Researcher: The starting design is a nanobody against a TIGR03067 domain-containing protein from Planctomycetota.

Target sequence: MHRLICVLLLAGACLAAQPSEEAVKKELKLFQGKWEAVAAQGFDGKAPTAVELQLTMLIIEGEKFTMKTGSLDIKATFTVDPTKKPKHIDVFFGDGKDNVMRGIYEIKGDMRKSCFAEPGKDRPDKFRKEKGFMTMEWRQAK

Starting nanobody: QVQLVETGGGLVQPGGSLRLSCTASGFTVPFFFLTWYRQAPGKQRELVAVISSDGGDTNYTDSVRGRFTISRDNTKNMVYLQMNSLKPEDTAVYYCNVLFRGSWGQGTQVTVSS

Computed backbone of the complex, before any changes:
Amino acid sequence: MHRLICVLLLAGACLAAQPSEEAVKKELKLFQGKWEAVAAQGFDGKAPTAVELQLTMLIIEGEKFTMKTGSLDIKATFTVDPTKKPKHIDVFFGDGKDNVMRGIYEIKGDMRKSCFAEPGKDRPDKFRKEKGFMTMEWRQAK
Amino acid sequence: QVQLVETGGGLVQPGGSLRLSCTASGFTVPFFFLTWYRQAPGKQRELVAVISSDGGDTNYTDSVRGRFTISRDNTKNMVYLQMNSLKPEDTAVYYCNVLFRGSWGQGTQVTVSS
């Protein structure tokens, strides 16, 4: 008669799944270091030149992106949820609450790819190389 | 769909000033970084300046730092590039863009010549 209903939270879990801090920390270790741009496609469906890609380096330290392009640095922060399928990534520029790109990512070995919707749009449910979505592919520098 | 139109270019003497304008439209939410690029004849397009959506963060390439100022007016959806102390080396077609956009407009020609 004391069937424990401690599992009530799990029974409703389709609403409230949040990643543990430990799962996020483990995933963030995979992001750390320097990344070279391999491919990109902007929200308008067009790609940068090969030279522009080679001038683009991404440095990740903790939850911070520093994208270096020539002598310019562009900084952002990010969060991940590795428990989603596809895995979720949000990128925040500046300190504005409305300055978020919602995306998905995949890491395989030293390669990482991501796909973002435009700011203010819903997160993509799959990788898309079409107008309205930005894609990036990175190789980890050794 | 984002639309970007550059204006304000022209012919100016060394040491002179110009103010470039860029009208940005097609956003439902202000985009985070608006950019100015330039392309001189026979050279690759280079990033010149960047500004965040709230105008609080700016950066410049070394060759223009201290001479060029990027600004924005979100009530008018405008981005500006104030160019002072112009040099012949600043001669180029100037383009505005949004970070992570691969398309380009027509640009506006700046010619610095005595």
């Amino acid at each position: 008669m004391h069937r424990l209903i401690c599992v009530l939270l799990l029974a409703g879990a389709c609403l409230a799944a949040q990643p543990s801090e430990e799962a996020v920390k483990k995933e963030l270790k995979l992001f750390q270091g320097k990344w070279e741009a391999v491919a990109a496609q902007g929200f308008d469906g067009k790609a940068p030149t090969a030279v522009e890609l080679q001038l683009t380096m991404l440095i990740i330290e903790g939850e911070k992106f520093t994208m270096k392009t020539g002598s310019l640095d562009i900084k952002a922060t990010f969060t991940v949820d590795p428990t989603k399928k596809p895995k979720h990534i949000d990128v925040f520029f500046g300190d504005g609450k409305d300055n978020v790109m919602r995306g998905i990512y995949e890491i395989k070995g030293d390669m990482r790819k991501s796909c973002f919707a435009e700011p203010g749009k819903d997160r993509p449910d799959k990788f898309r190389k079409e107008k309205g979505f930005m894609t990036m592919e990175w190789r980890q520098a050794k | 769909q984002v639309q970007l139109v550059e204006t304000g270019g022209g012919l100016v003497q060394p040491g002179g000033s110009l103010r470039l304008s860029c009208t940005a439209s097609g956003f439902t939410v202000p985009f985070f970084f608006l950019t100015w690029y330039r392309q001189a004849p026979g050279k690759q397009r280079e990033l010149v300046a960047v500004i965040s959506s709230d105008g609080g963060d700016t950066n410049y390439t070394d060759s223009v730092r201290g001479r060029f100022t990027i600004s924005r007016d979100n009530t008018k959806n405008m981005v500006y590039l104030q160019m002072n102390s112009l040099k012949p080396e600043d001669t180029a077609v100037y383009y505005c863009n949004v970070l992570f956009r691969g398309s380009w407009g027509q640009g506006t020609q700046v010619t610095v010549s005595s």

How does it sit?

Modeller: All structures and binding effects here are predictions from computer-built interfaces, not measurements. Numbering runs sequentially along each chain, without an antibody scheme.

In the binder's CDR3 loop, Phe100 rests against target Met67, Phe93 and Met134, Leu99 meets target Ile74, and Arg101, Gly102 and Ser103 gather around target Asp44. In CDR1, Phe31 and Phe32 touch target Pro119, while Phe33 lies against target Ile74 and Phe93. CDR2 hydrogen-bonds to target Asn99 and Asp73, and the framework reaches the stretch around target Leu72.

Researcher: What does G102N do in CDR3?

Modeller: It gives a large predicted loss. The glycine backbone hydrogen-bonds to target Asp44, and with asparagine the binder cannot be placed reliably. The loop may need glycine's small size or backbone freedom here.

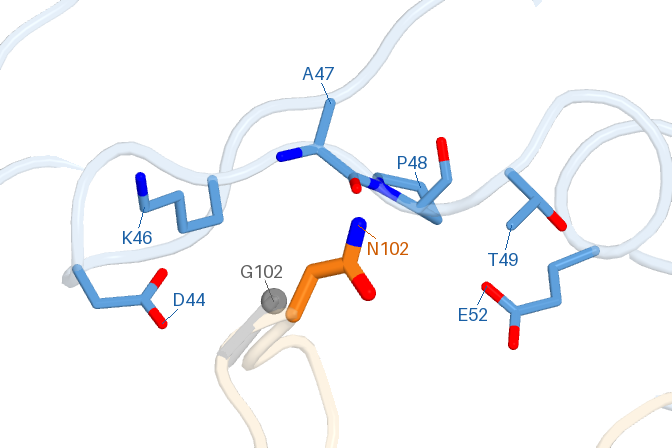
G102N laid onto the baseline pose, with the old residue gray, the new one orange and target residues, including Asp44 and Lys46, blue. Here and below, any dashes link polar atoms that lie close in one sampled model; a bond that most other predictions lack is treated as absent in the text.

Researcher: And F31Y in CDR1?

Modeller: That is predicted to be neutral. Either ring leans on target Pro119, and the added hydroxyl finds no evident partner. The baseline keeps Phe31.

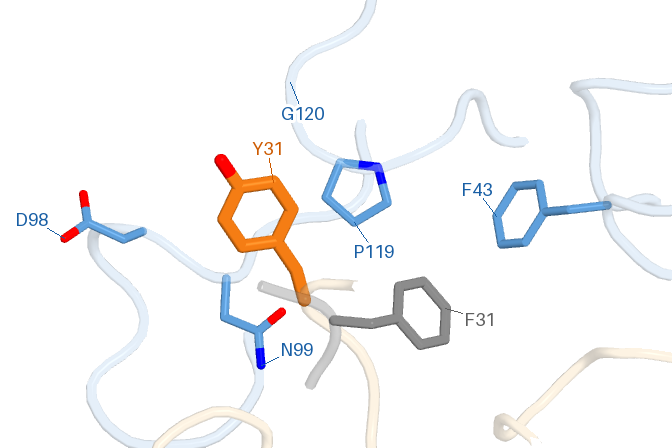
F31Y with target Asp98, Asn99 and Pro119.

Researcher: What about T28W, in the same loop?

Modeller: Computed binding goes down sharply. Binder Thr28 has no consistent target contact, yet the tryptophan candidate has no dependable pose. The contacts do not explain this result.

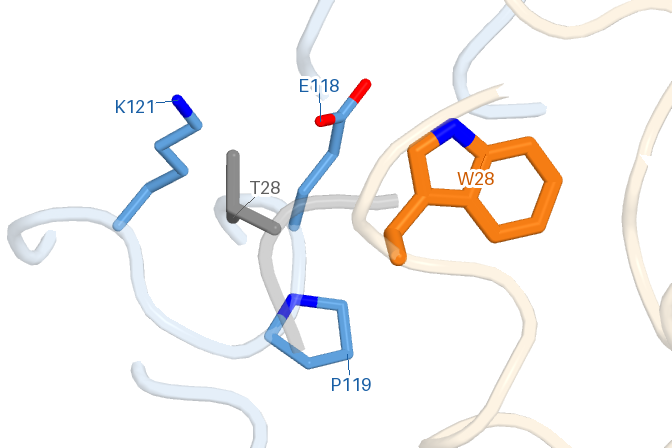
T28W laid onto the baseline pose near target Glu118, Pro119 and Lys121.

Researcher: How does S53P in CDR2 fare?

Modeller: It brings a large predicted gain and becomes the baseline. Serine's hydrogen bond to target Asn99 gives way to proline lying against target Phe93. Binder Phe27 also reaches target Lys121, and binder Phe32 reaches target Met101. Proline's nonpolar ring suits an aromatic neighbour, and its rigidity may hold the loop in a useful shape.

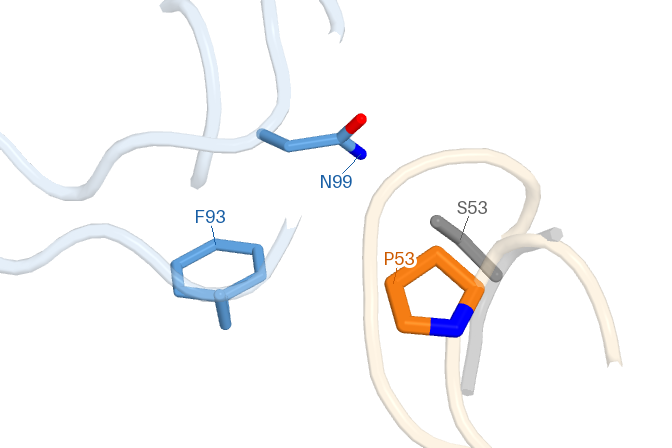
S53P with target Phe93 and Asn99.

Researcher: What happens with V50P, also in CDR2?

Modeller: It is predicted to be strongly deleterious, so Val50 stays. Valine touches target Leu72 and Ile74, while the proline candidate has no reliable placement. Proline lacks a backbone NH and may disturb the strand presenting this hydrophobic contact.

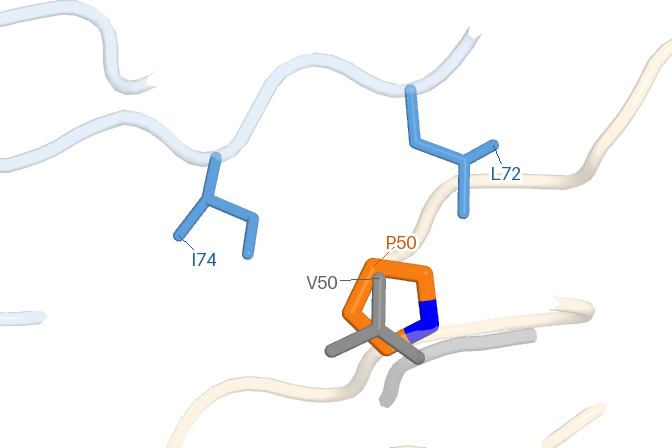
V50P with target Leu72 and Ile74.

Researcher: And F32Y+F33V in CDR1?

Modeller: Computed binding goes up, and both edits enter the baseline. Binder Phe32 touches target Phe93, Met101 and Pro119; tyrosine keeps Pro119 and both touches and hydrogen-bonds to target Glu118. At binder position 33, valine retains target Phe93 but gives up Ile74. Nearby, binder Phe31 trades a backbone hydrogen bond to target Asn99 for contact with Asn99 and Pro119, and binder Phe27 leaves target Lys121.

A hydroxyl suits a carboxylate partner, which may explain the gain, but neither edit can be credited separately.

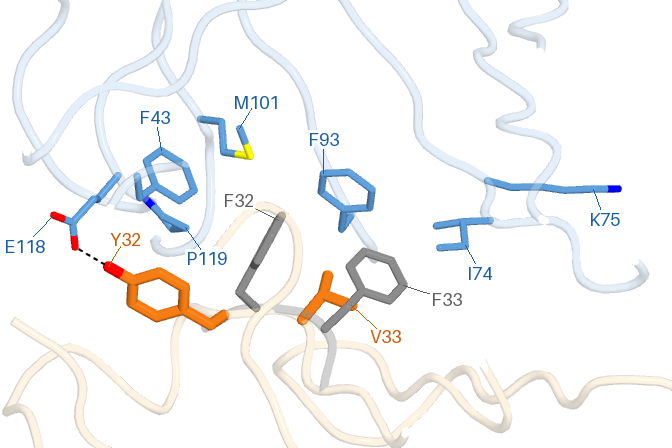
F32Y+F33V with target Ile74, Phe93, Glu118 and Pro119.

Researcher: What about P53A+L99D, across CDR2 and CDR3?

Modeller: The pair gives a large predicted loss and is dropped. In the baseline, Pro53 meets target Phe93 and Asn99, and Leu99 meets target Ile74 and Phe93. The candidate's pose is uncertain. Alanine could loosen CDR2, and aspartate would bring charge to a hydrophobic patch; either or both may be responsible.

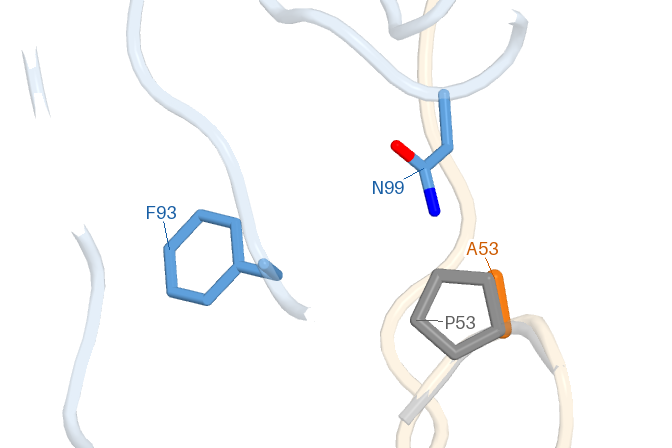
P53A laid onto the baseline pose beside target Phe93 and Asn99.

Researcher: How does F100V in CDR3 compare?

Modeller: Computed binding falls steeply. Binder Phe100 nestles among target Phe43, Leu55, Met67, Phe93, Met101 and Met134, and its backbone hydrogen-bonds to that of Phe43. With valine, no trustworthy arrangement emerges. It is probably too short to fill this hydrophobic pocket.

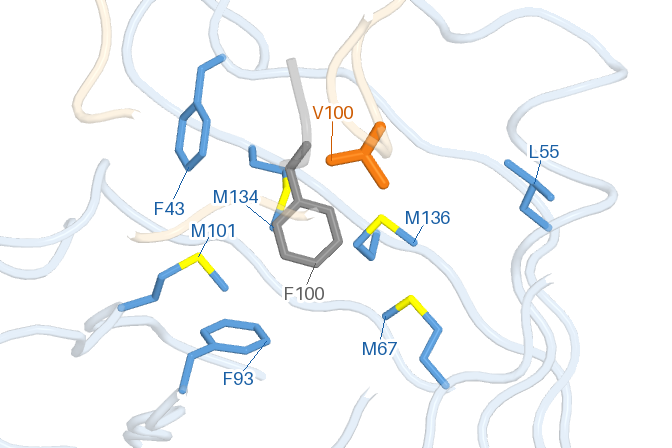
F100V among target Phe43, Met67, Phe93 and Met134.

Researcher: And T28W+P53L, in CDR1 and CDR2?

Modeller: That candidate is predicted to be strongly deleterious. Baseline Thr28 only grazes target Lys121, while Pro53 sits against target Phe93 and Asn99; after the edits, the pose is unresolved. T28W alone is unfavorable in the starting design, so this says little about leucine itself.

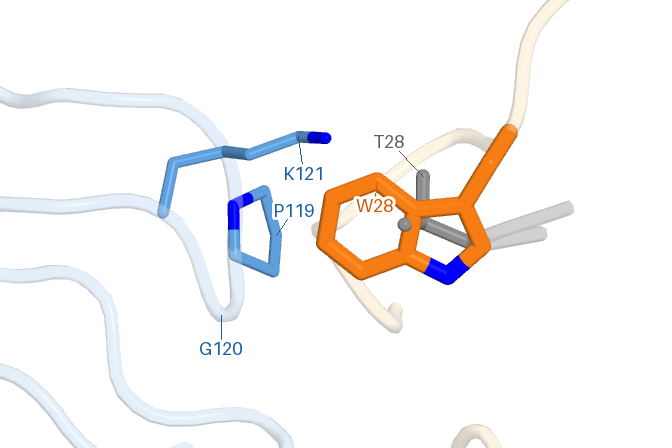
T28W laid onto the baseline pose near target Pro119, Gly120 and Lys121.

Researcher: What does S103P do at the end of CDR3?

Modeller: It causes a large predicted loss. Serine hydrogen-bonds to target Asp44 through both backbone and side chain. Proline still touches Asp44 but has neither NH nor hydroxyl to donate, the likely cause. The binder also shifts, and its Tyr32 loses target Glu118.

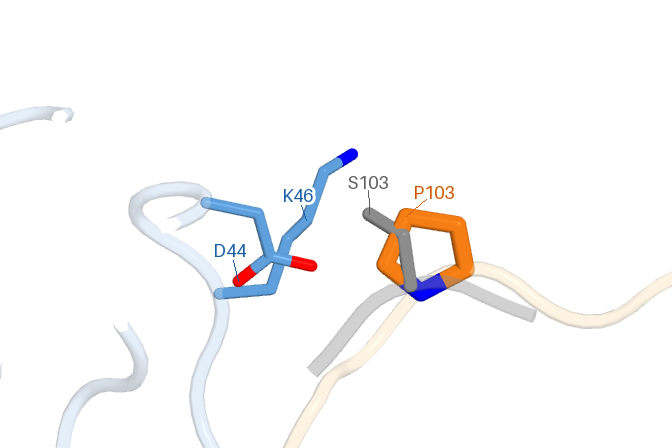
S103P with target Asp44 and Lys46.

Researcher: What about Y32E in CDR1?

Modeller: Computed binding goes far down. Tyrosine's contacts with target Glu118 and Pro119 disappear, and glutamate merely brushes target Phe43. The pose moves, taking binder Asp62 away from target Ser71. Losing the ring and putting a negative charge near Glu118 could both contribute.

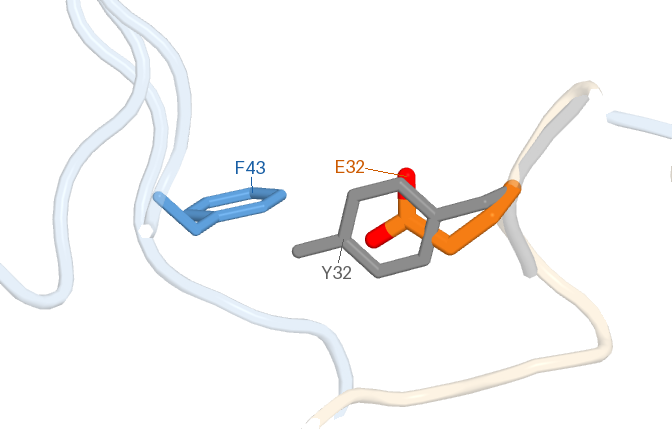
Y32E near target Phe43, with the baseline binder laid onto the new pose.

Researcher: And R101V in CDR3?

Modeller: It is a predicted loss, though a less severe one. Both side chains touch target Asp44, but with valine, binder Tyr32 no longer rests against target Glu118. Arginine's positive charge probably suits the acidic Asp44, even though the starting design's salt bridge is not evident in this baseline.

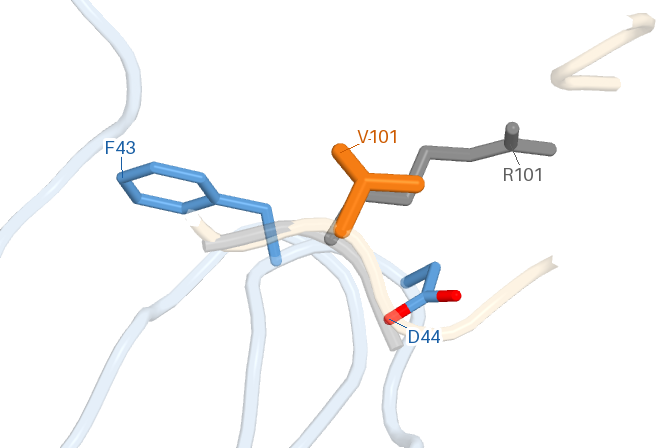
R101V with target Phe43 and Asp44.

Researcher: How does F100H fare in that loop?

Modeller: It is predicted to be highly deleterious. Phenylalanine occupies the pocket around target Phe43, Met67 and Phe93, whereas the histidine candidate cannot be positioned with confidence. A ring alone seems insufficient: histidine is smaller and more polar than these surroundings appear to favor.

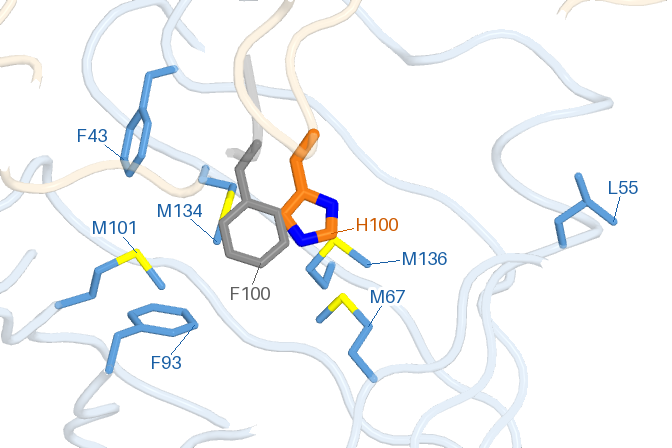
F100H among target Phe43, Met67, Phe93 and Met101.

Researcher: What about L99F next door?

Modeller: Computed binding drops a long way. Leucine touches target Ile74 and Phe93; phenylalanine keeps Ile74 and reaches target Met67 and Thr69, but leaves Phe93. The binder shifts, its Phe100 picking up target Ala40, Pro48 and Met136 while its Asp62 loses target Ser71. The larger ring may make its new contacts by displacing the rest of the interface.

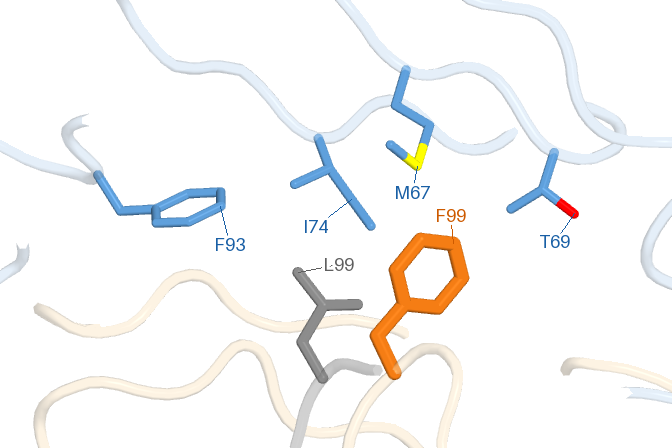
L99F with target Met67, Thr69, Ile74 and Phe93.

Researcher: And F100W+G102K, both in CDR3?

Modeller: Together they give a large predicted loss. In a shifted pose, tryptophan lies against target Ala40, Pro48, Thr56 and Met136 in place of phenylalanine's partners. Lysine keeps glycine's backbone bond to target Asp44, touches target Lys46 and Pro48, and forms a salt bridge with target Glu52. These additions may not repay the lost pocket contacts, although the two effects cannot be separated.

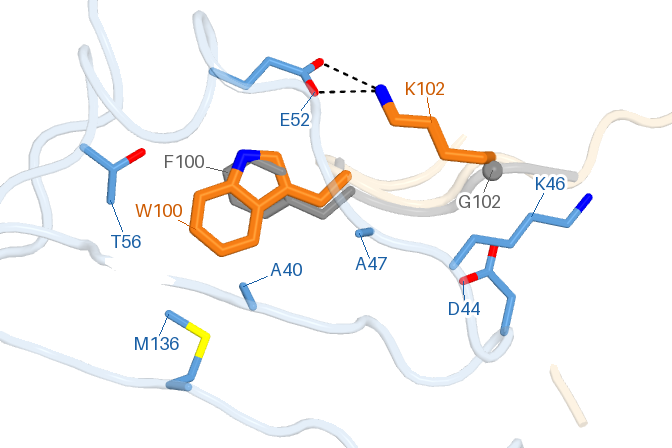
F100W+G102K near target Ala40, Asp44, Glu52 and Met136, with the baseline binder laid onto the new pose.

Researcher: What does P53R do in CDR2?

Modeller: It is predicted to be strongly deleterious, so the baseline stands. Proline fits against target Phe93 and Asn99, while arginine leaves the placement uncertain. A long, charged side chain probably supplies neither the compact contact nor the backbone restraint, a reading consistent with the serine, alanine and leucine versions too.

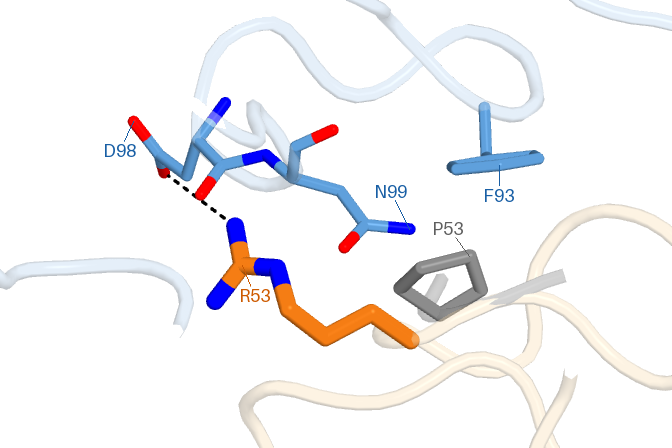
P53R with target Phe93, Asp98 and Asn99.

Researcher: And S52H beside it?

Modeller: That is a predicted gain, and it joins the baseline. Serine has no stable target partner, whereas histidine lies along target Lys75 and hydrogen-bonds to the backbone of target Phe93. Its longer reach seems to bridge a gap. Elsewhere, binder Arg45 gains a salt bridge with target Glu52, binder Asp54 bonds to the backbone of target Asp95, and binder Leu99 reaches target Met67, though binder Asp62 lets go of target Ser71.

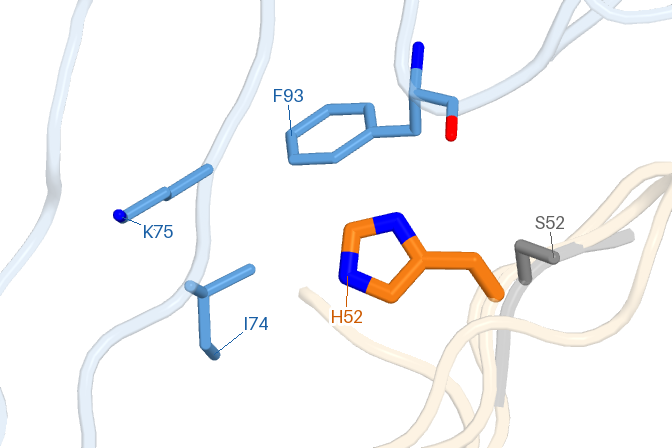
S52H with target Ile74, Lys75 and Phe93.

Researcher: What about Y32L+D54N, in CDR1 and CDR2?

Modeller: Computed binding goes down, and neither edit is kept. Leucine retains target Pro119 but cannot make tyrosine's hydrogen bond to target Glu118. Binder Asp54 hydrogen-bonds to target Asn99 and the backbones of Asp95 and Gly96, whereas asparagine only skims target Gly94 and Asp95. Both positions lose polar contacts, so either could account for the decline.

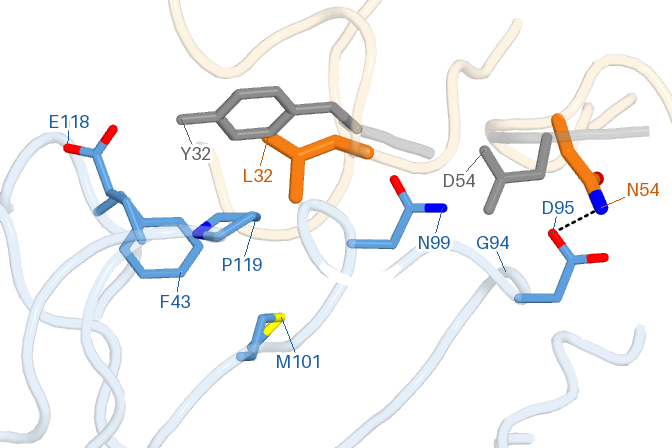
Y32L+D54N with target Gly94, Asp95, Asn99, Glu118 and Pro119.

Researcher: Which design comes out best overall?

Modeller: The one carrying F32Y+F33V+S52H+S53P, with a confidently modelled interface and a large predicted gain over the start.

Its sequence: QVQLVETGGGLVQPGGSLRLSCTASGFTVPFYVLTWYRQAPGKQRELVAVIHPDGGDTNYTDSVRGRFTISRDNTKNMVYLQMNSLKPEDTAVYYCNVLFRGSWGQGTQVTVSS

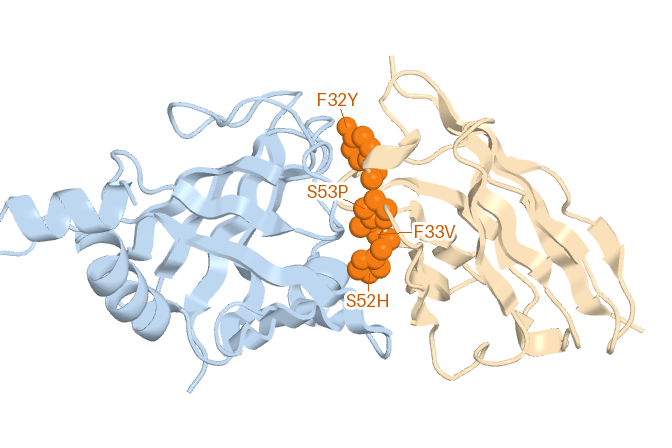
The whole final complex, with the target pale blue, the binder pale orange and the side chains that differ from the start as orange spheres.

Researcher: So what does this target want from a binder?

Modeller: The predictions favor a closely fitted hydrophobic centre. Binder Phe100 fills the pocket formed by target Phe43, Met67, Phe93, Met101 and Met134, with Leu99 beside it and compact, rigid Pro53 against target Phe93. Binder Val50 covers target Leu72 and Ile74.

Around that centre, they favor matched polar groups. Binder Arg101, Gly102 and Ser103 offer target Asp44 a positive charge and hydrogen-bond donors, and binder His52 reaches the target backbone. Binder Tyr32 pairs with target Glu118, and binder Asp54 with the target loop around Asp95, although the support for Asp54, like that for binder Val33, comes only from paired edits. Binder position 31 accepts phenylalanine or tyrosine.

On the binder, they disfavor a smaller or more polar residue at 100, phenylalanine at 99, glutamate at 32, arginine at 53, valine at 101, asparagine at 102, tryptophan at 28 and proline at 50 or 103. New contacts alone are a poor guide: candidates that gain them while shifting the whole pose show large predicted losses.